The site on this bacterial PIN domain-containing protein poses a problem of mixed chemistry. Its largely helical surface sets aromatic and aliphatic side chains among glutamates, so a binder must cover nonpolar patches while leaving charged groups either solvated or paired.

Target sequence: MNLFFDTSALVKYFHIEEGTEQVTALIHDSDHEVWILGLARTEFISALFKKYRTRVIDSEQLDLAIAGFEVEYTTFNVEPLSPSVTREAEELLKKYGKYEGLRTLDALHLGGFRLLADEGWVFVSADEVLCNTARLEGFKVINPCSQNESSN

Starting nanobody: QVQLVESGGGLVQAGGSLRLSCAASGRTSSIYRMGWFRQAQGKEREFVATINLRFGATYYTNSVKGRFTISRDDATNTVYLQMNSLKPEDTAIYYCAASPYAGVLFFTSEEYYEYWGQGTQVTVSS

Modelled complex:
Amino acid sequence: MNLFFDTSALVKYFHIEEGTEQVTALIHDSDHEVWILGLARTEFISALFKKYRTRVIDSEQLDLAIAGFEVEYTTFNVEPLSPSVTREAEELLKKYGKYEGLRTLDALHLGGFRLLADEGWVFVSADEVLCNTARLEGFKVINPCSQNESSN
Amino acid sequence: QVQLVESGGGLVQAGGSLRLSCAASGRTSSIYRMGWFRQAQGKEREFVATINLRFGATYYTNSVKGRFTISRDDATNTVYLQMNSLKPEDTAIYYCAASPYAGVLFFTSEEYYEYWGQGTQVTVSS
């Protein structure tokens, strides 16, 4: 199965938080191919430096996390941030910017997915607003923080 | 749950080599990272090395880089620690540890690892 992760879902693999167990299981399933947009690398590095500035991690932890991410990143299938992805994102913004509130970074991830995706591909995002937009576009979606509704 | 069994410890001369093994059994499909910690007499347990079980990415504490190599056998859920150029300062009980997480933050902390072996003694004499 081909799974395309946005940054909101991808970070859960690298940092323990809500949804980490589901994301880790999805990524470690040997029948799954993991896809990301190259932008996700930039966004993840930015998030690590924010953790450093806010004193969540120290300098040694930052250096280890960057080095570790760069090694494990090479194991994913990476779609480059191309002019074609940008054009897809602009089309999605024109369609979903008014009422769904689609913004630039989210549109780039979804545009990259739309450019690559074929039958049976799944968009993986922890951002429920983006997940709803992807569903409106007709895509299969997994939100790793989503749970079955309780009967009570 | 998951059981970890270390082997391969012993007495060795300075400059020598040892290979430690850690076999994981039980619900091994629920672990994604394995590593080694060590505890010298009178000291706190410290991180030595870790490996991502899907992708094989490895990390080492600075004092063992270039001398120790962590590796895995994909078929058997076994990880190894090859220890070369051993020094008296490497004398410790070596513990295997396993985690349900594979992330790059905090894997040098003991709290990151849920499962632990009983330890195997490594003694390096001059």
């Amino acid at each position: 199965m081909n799974l395309f992760f946005d940054t909101s879902a991808l970070v859960k693999y690298f940092h323990i938080e809500e949804g980490t167990e589901q994301v880790t299981a999805l990524i470690h399933d040997s029948d799954h191919e993991v896809w990301i947009l190259g932008l996700a690398r930039t966004e993840f590095i930015s998030a690590l430096f924010k953790k450093y500035r806010t004193r969540v991690i120290d300098s040694e932890q930052l250096d280890l996390a960057i080095a570790g991410f760069e090694v494990e990143y090479t194991t994913f299938n990476v779609e480059p941030l191309s002019p074609s992805v940008t054009r897809e994102a602009e089309e999605l913004l024109k369609k979903y910017g008014k009422y769904e509130g689609l913004r630039t970074l989210d549109a780039l991830h979804l545009g990259g997915f739309r450019l690559l995706a074929d039958e049976g591909w799944v968009f993986v995002s922890a951002d429920e607003v983006l997940c709803n937009t992807a569903r409106l576009e007709g895509f299969k979606v997994i939100n790793p923080c989503s749970q079955n509704e309780s009967s009570n | 749950q998951v059981q970890l069994v270390e082997s391969g410890g012993g007495l060795v001369q300075a400059g020598g080599s040892l290979r430690l093994s850690c076999a994981a059994s039980g619900r091994t499909s629920s672990i994604y990272r394995m590593g080694w910690f060590r505890q010298a007499q009178g000291k706190e347990r410290e991180f030595v090395a870790t490996i991502n079980l899907r992708f094989g990415a490895t990390y080492y504490t600075n004092s063992v880089k270039g001398r120790f190599t962590i590796s895995r056998d994909d078929a058997t859920n076994t990880v190894y620690l090859q220890m070369n150029s051993l020094k008296p300062e490497d004398t410790a009980i070596y513990y295997c540890a396993a985690s349900p997480y594979a992330g790059v933050l905090f894997f040098t902390s003991e709290e990151y690892y849920e499962y632990w072996g009983q330890g195997t003694q490594v003694t390096v004499s001059s």

All structures and binding outcomes here are computed predictions, not experimental measurements. Numbering is sequential along each chain and follows no antibody scheme. Each variant is built on and compared with the current lead, initially the starting nanobody.

## Variant 1: p.Val104Lys

Val104 in CDR3 lies against target Phe14, Ala65 and Gly68 and shares a backbone hydrogen bond with Phe14. Lysine here is strongly disfavored by the calculation. No reliable pose emerges, plausibly because this nonpolar patch cannot accommodate a long, charged side chain.

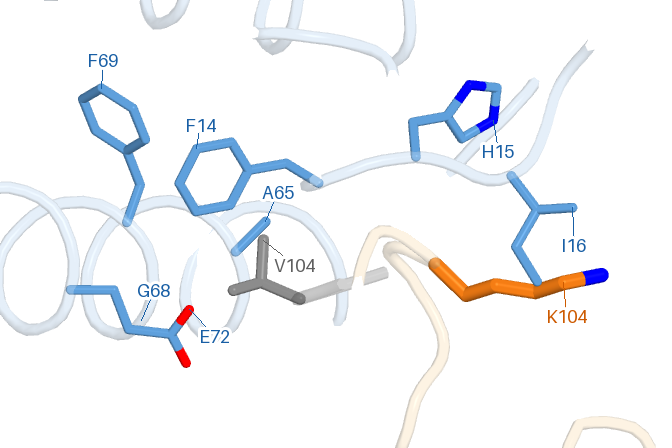
p.Val104Lys overlaid on the earlier pose near target Phe14, Ala65 and Gly68, with the old side chain gray, the new orange and target residues blue. The close-ups each come from a single predicted structure, whose polar contacts are dashed; some don't hold up in repeat predictions, and the text doesn't count them.

## Variant 2: p.Arg33Ser

Arg33 in CDR1 forms a salt bridge with target Glu72. The serine variant is a far better predicted binder and becomes the current lead. Ser33 has no stable contact, but the pose shifts and binder Phe55 gains target Val71 and Glu72 while leaving Ile27. Removing the bulky arginine may allow a fit worth more than the salt bridge.

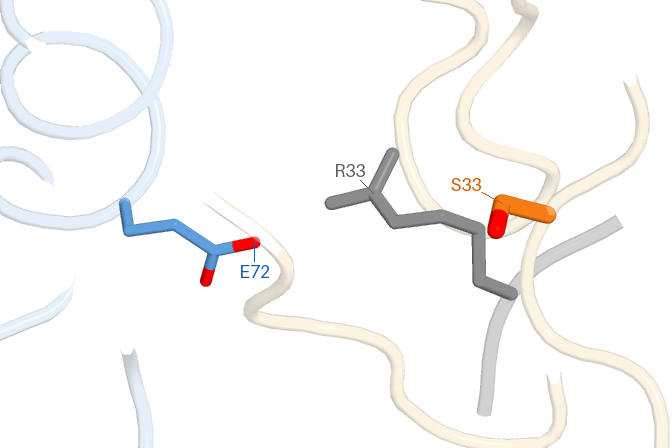
p.Arg33Ser with target Glu72.

## Variant 3: p.Gly103Arg

Gly103 in CDR3 only grazes target Tyr13, Phe14 and Glu72. Arginine gives a much poorer predicted binder. It reaches target Ile16, which binder Tyr112 no longer touches, suggesting that the loop has little room for a large side chain here.

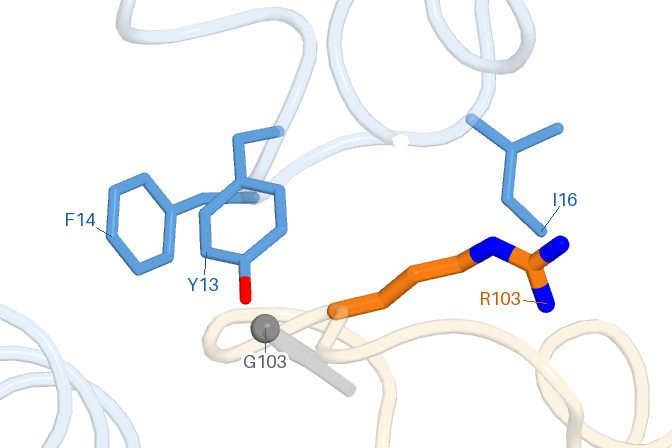
p.Gly103Arg near target Tyr13, Phe14 and Ile16, with the old binder overlaid on the new pose.

## Variant 4: p.Phe55Leu

Phe55 in CDR2 rests on target Val71, Glu72 and Thr75. The calculation favors leucine, which is carried forward. Leu55 keeps the same partners, although binder Arg54 loses its hydrogen bond to target His28. The smaller nonpolar side chain may fit this helix face more closely.

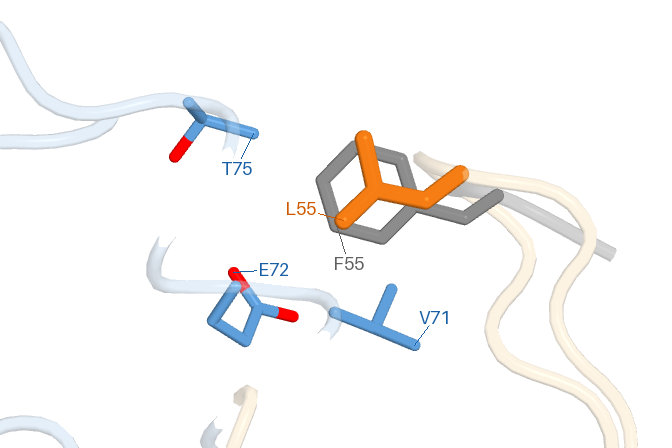
p.Phe55Leu with target Val71, Glu72 and Thr75.

## Variant 5: p.Leu55Tyr

Tyrosine returns a ring to the position where Leu55 meets target Val71, Glu72 and Thr75. The result is a poorer predicted binder. Those contacts persist, but CDR3 packing rearranges, with binder Leu105 leaving target Leu48. The added bulk may alter how the nanobody sits.

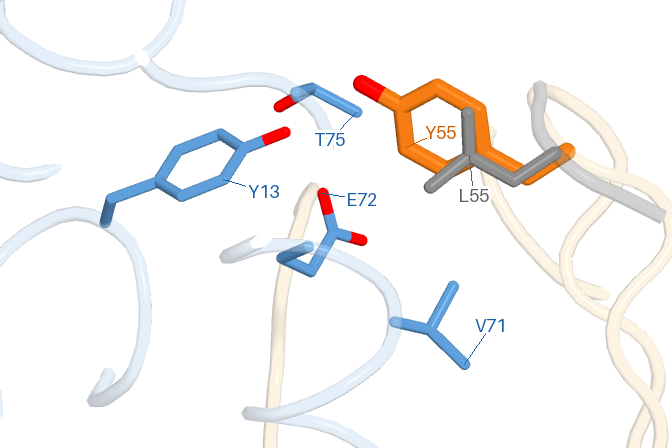
p.Leu55Tyr with target Tyr13, Val71, Glu72 and Thr75.

## Variant 6: p.Phe107Met

Phe107 in CDR3 contacts target Leu64. Methionine is favored by the calculation and enters the current lead. It retains that contact, while binder Val104 gains target Ala65. A flexible nonpolar chain perhaps lets the neighboring loop settle.

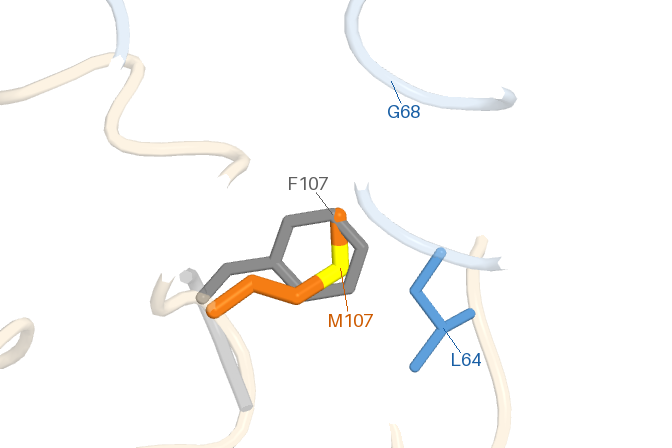
p.Phe107Met with target Leu64 and Gly68.

## Variant 7: p.Asn52Lys

Asn52 in CDR2 hydrogen-bonds to target Glu72. The calculation strongly disfavors lysine. Despite its complementary charge, Lys52 finds no lasting partner, and binder Tyr32 and Leu55 also lose contacts with the glutamate. The reach and geometry of the short amide appear to matter more than charge.

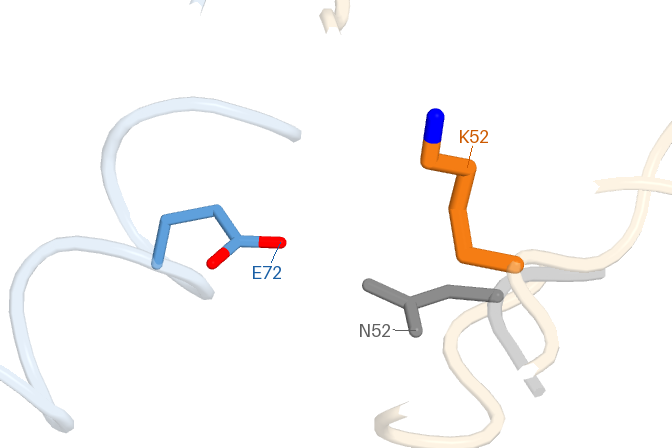
p.Asn52Lys with target Glu72.

## Variant 8: p.Ala102Phe

Ala102 in CDR3 sits against target Tyr13. With phenylalanine, the nanobody is a far poorer predicted binder. The ring lies on target Phe14 and Gly68 in a shifted pose, where binder Asn52 and Leu55 lose target Glu72. It is probably too large for the original space.

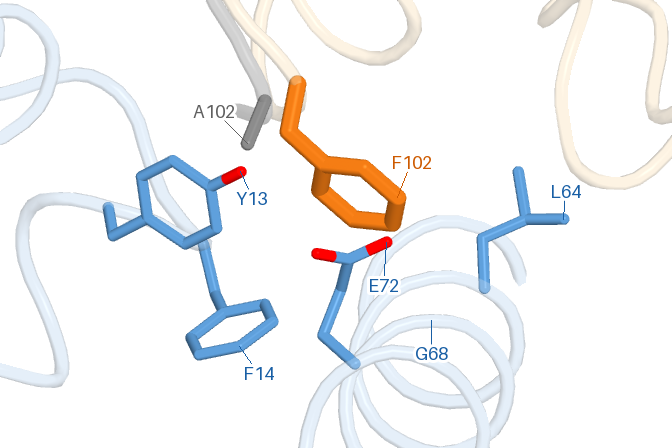
p.Ala102Phe with target Tyr13, Phe14, Gly68 and Glu72.

## Variant 9: p.Tyr59Met

Tyr59 in CDR2 covers target Leu64, Ala67 and Gly68. Its replacement by methionine is heavily disfavored by the calculation. Met59 keeps only Leu64, and binder Gly103 loses a backbone hydrogen bond to target Tyr13. A broad ring likely covers the small alanine and glycine better than a thin chain does.

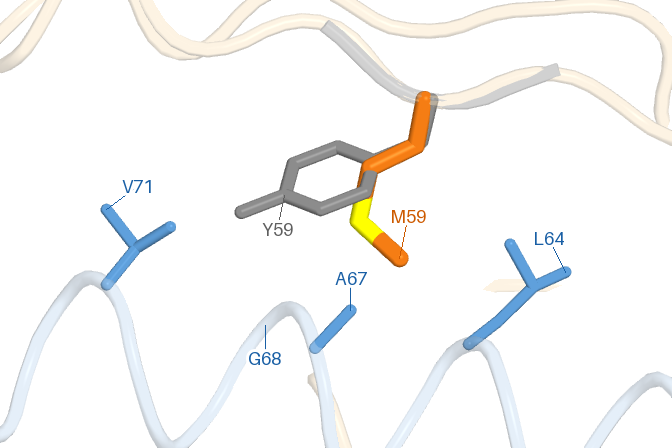
p.Tyr59Met with target Leu64, Ala67 and Gly68.

## Variant 10: p.Leu55Asn

Asparagine puts a polar group of similar size in place of Leu55, which touches target Val71, Glu72 and Thr75. A much poorer predicted binder results. Asn55 hydrogen-bonds to Glu72, but the packing disappears, as do hydrogen bonds from binder Tyr32 and Arg54. The new bond apparently cannot repay these losses.

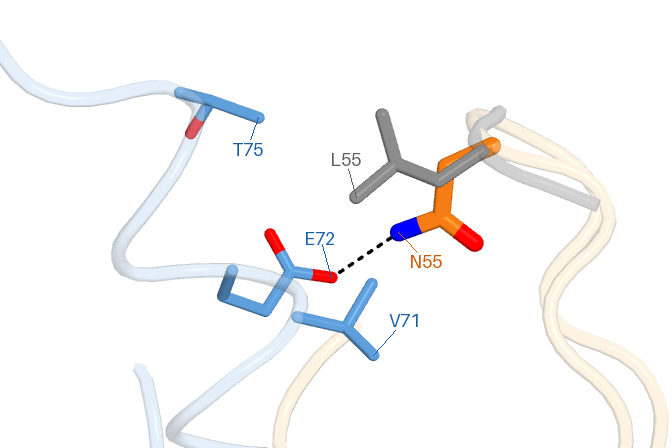
p.Leu55Asn with target Val71, Glu72 and Thr75.

## Variant 11: p.Tyr59Ile

Isoleucine replaces the Tyr59 ring that spans target Leu64, Ala67 and Gly68. The calculation disfavors it by a wide margin. Ile59 makes no persistent contact, and binder Asn52 loses its bond to target Glu72. As with methionine, hydrophobicity alone seems insufficient.

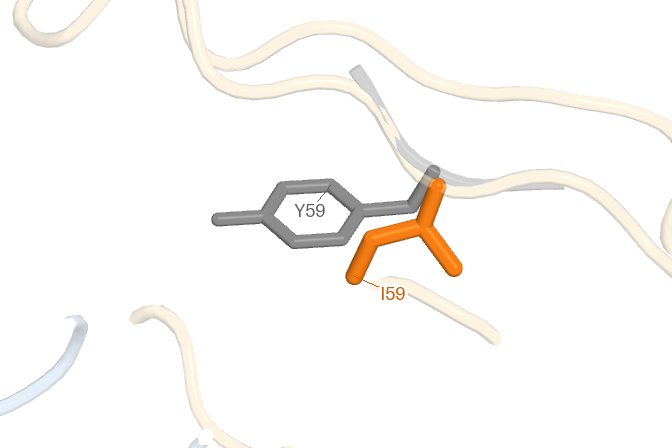
p.Tyr59Ile, with the old binder overlaid on the new pose and no target residue near enough to draw.

## Variant 12: p.Pro100Arg/p.Tyr112Lys

In CDR3, Pro100 only brushes target Thr24 and His28, while Tyr112 contacts target Ile16. The double mutant is a better predicted binder and becomes the current lead. Arg100 forms a salt bridge with target Glu21, Lys112 keeps Ile16, and binder Leu105 gains target Phe44. The new ion pair may contribute, but neither mutation is tested alone.

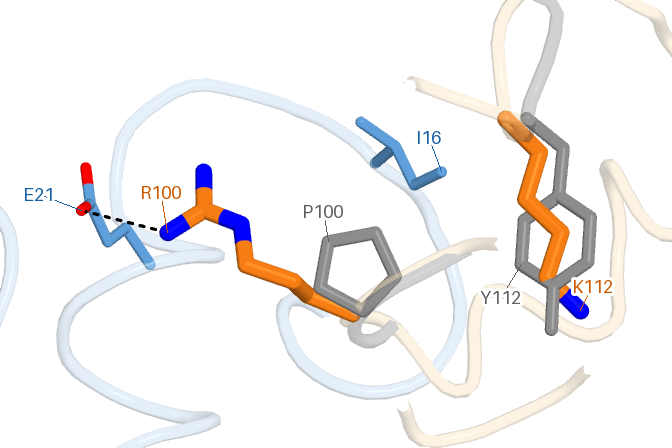
p.Pro100Arg/p.Tyr112Lys with target Ile16 and Glu21.

## Variant 13: p.Tyr32Ser

Tyr32 in CDR1 touches target His28 and Glu72, hydrogen-bonding to the latter. Serine gives a comparable predicted binder, and the current lead keeps tyrosine. Ser32 scarcely reaches His28, while binder Arg54 regains a hydrogen bond to target Tyr13, which may compensate.

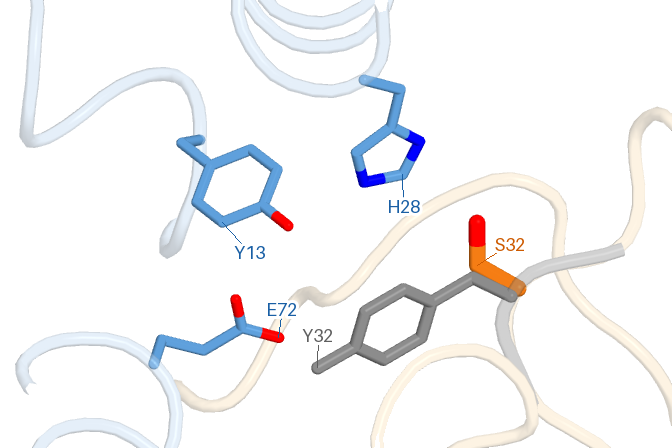
p.Tyr32Ser with target Tyr13, His28 and Glu72.

## Variant 14: p.Leu55His/p.Tyr101Glu

Leu55 contacts target Val71, Glu72 and Thr75, and Tyr101 in CDR3 lies across target Ile16, Thr20, Glu21 and Thr24. Together the mutations are strongly disfavored by the calculation. His55 touches Val71 and hydrogen-bonds to Glu72, Glu101 retains only Ile16, and binder Arg100 loses its salt bridge. Reduced packing and repulsion from target Glu21 are both plausible, but the effects cannot be separated.

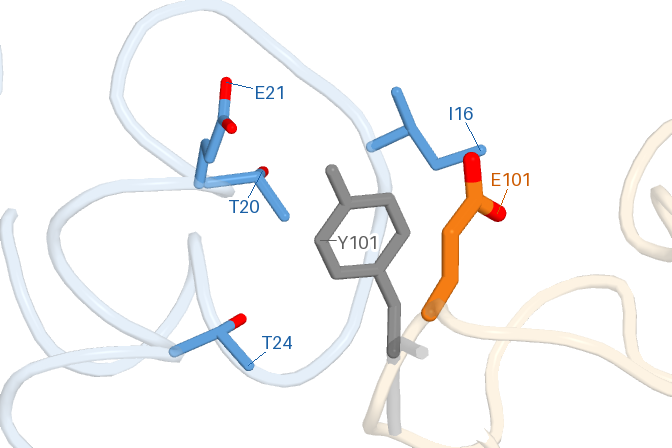
p.Tyr101Glu with target Ile16, Thr20, Glu21 and Thr24.

## Variant 15: p.Tyr32Ile/p.Phe106Ile

Tyr32 engages target His28 and Glu72, and Phe106 in CDR3 leans on target His15 and Ile16. Isoleucine at both positions makes a poorer predicted binder. Ile32 keeps only His28, and Ile106 only Ile16. The tolerance of serine at position 32 hints at a cost from losing Phe106, although no variant isolates it.

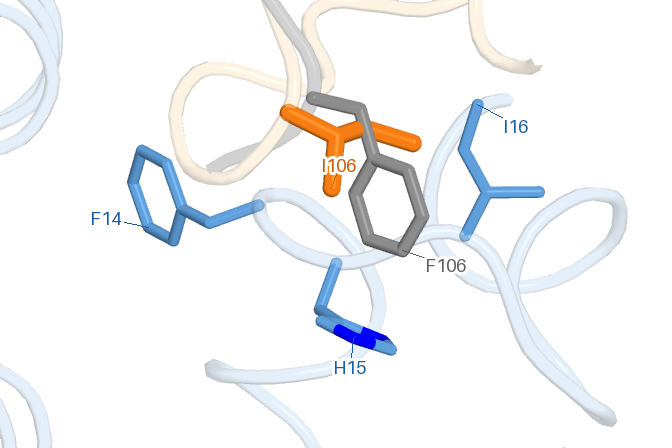
p.Phe106Ile with target Phe14, His15 and Ile16.

## Variant 16: p.Leu55Ile

Leu55, set against target Val71, Glu72 and Thr75, is exchanged for its isomer. The calculation strongly disfavors the change. Ile55 loses Val71 and keeps the others. Branching nearer the backbone may spoil the fit, though the contacts hardly explain so large an effect.

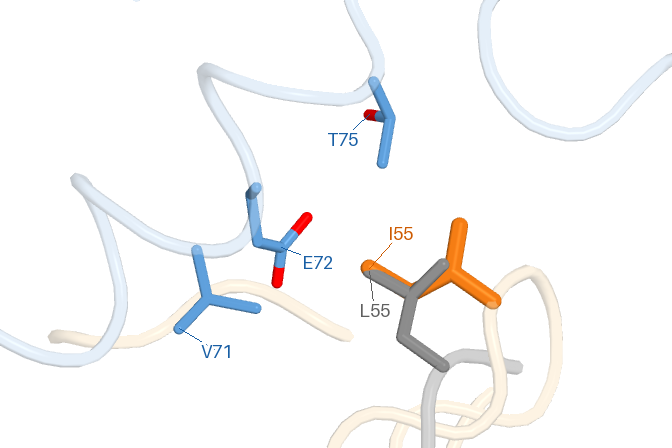
p.Leu55Ile with target Val71, Glu72 and Thr75.

## The resulting design

The best design overall carries p.Arg33Ser/p.Phe55Leu/p.Pro100Arg/p.Phe107Met/p.Tyr112Lys. It is a far better predicted binder than the starting nanobody, and its interface is modelled with confidence.

Final sequence: QVQLVESGGGLVQAGGSLRLSCAASGRTSSIYSMGWFRQAQGKEREFVATINLRLGATYYTNSVKGRFTISRDDATNTVYLQMNSLKPEDTAIYYCAASRYAGVLFMTSEEKYEYWGQGTQVTVSS

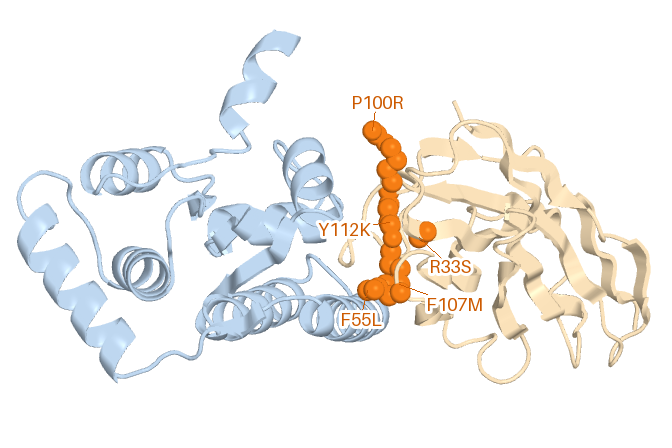
The final complex, with the target pale blue, the binder pale orange and side chains that differ from the start as orange spheres.

## What the predictions favor

The predictions favor a CDR3 whose residues 103 to 105 hydrogen-bond with the backbone of target Tyr13 and Phe14. Binder positions 102 and 103 stay small, while nonpolar Val104, Leu105, Phe106 and Met107 supply packing. Binder Tyr101 covers the surface around target Ile16 and Thr20, and binder Arg100 pairs with target Glu21, though its benefit is seen only together with binder Lys112.

In CDR2, they favor the short amide of Asn52 against target Glu72, leucine specifically at position 55 beside target Val71, and the Tyr59 ring over target Ala67 and Gly68. In CDR1, serine is preferred to arginine at position 33 and tolerated at 32.

The changes to avoid, by these predictions, are bulk at binder positions 102 and 103, lysine at 52 or 104, an aliphatic chain at 59, and polar, aromatic or β-branched replacements for Leu55. Around target Glu72, fit appears to count for more than an extra salt bridge or hydrogen bond.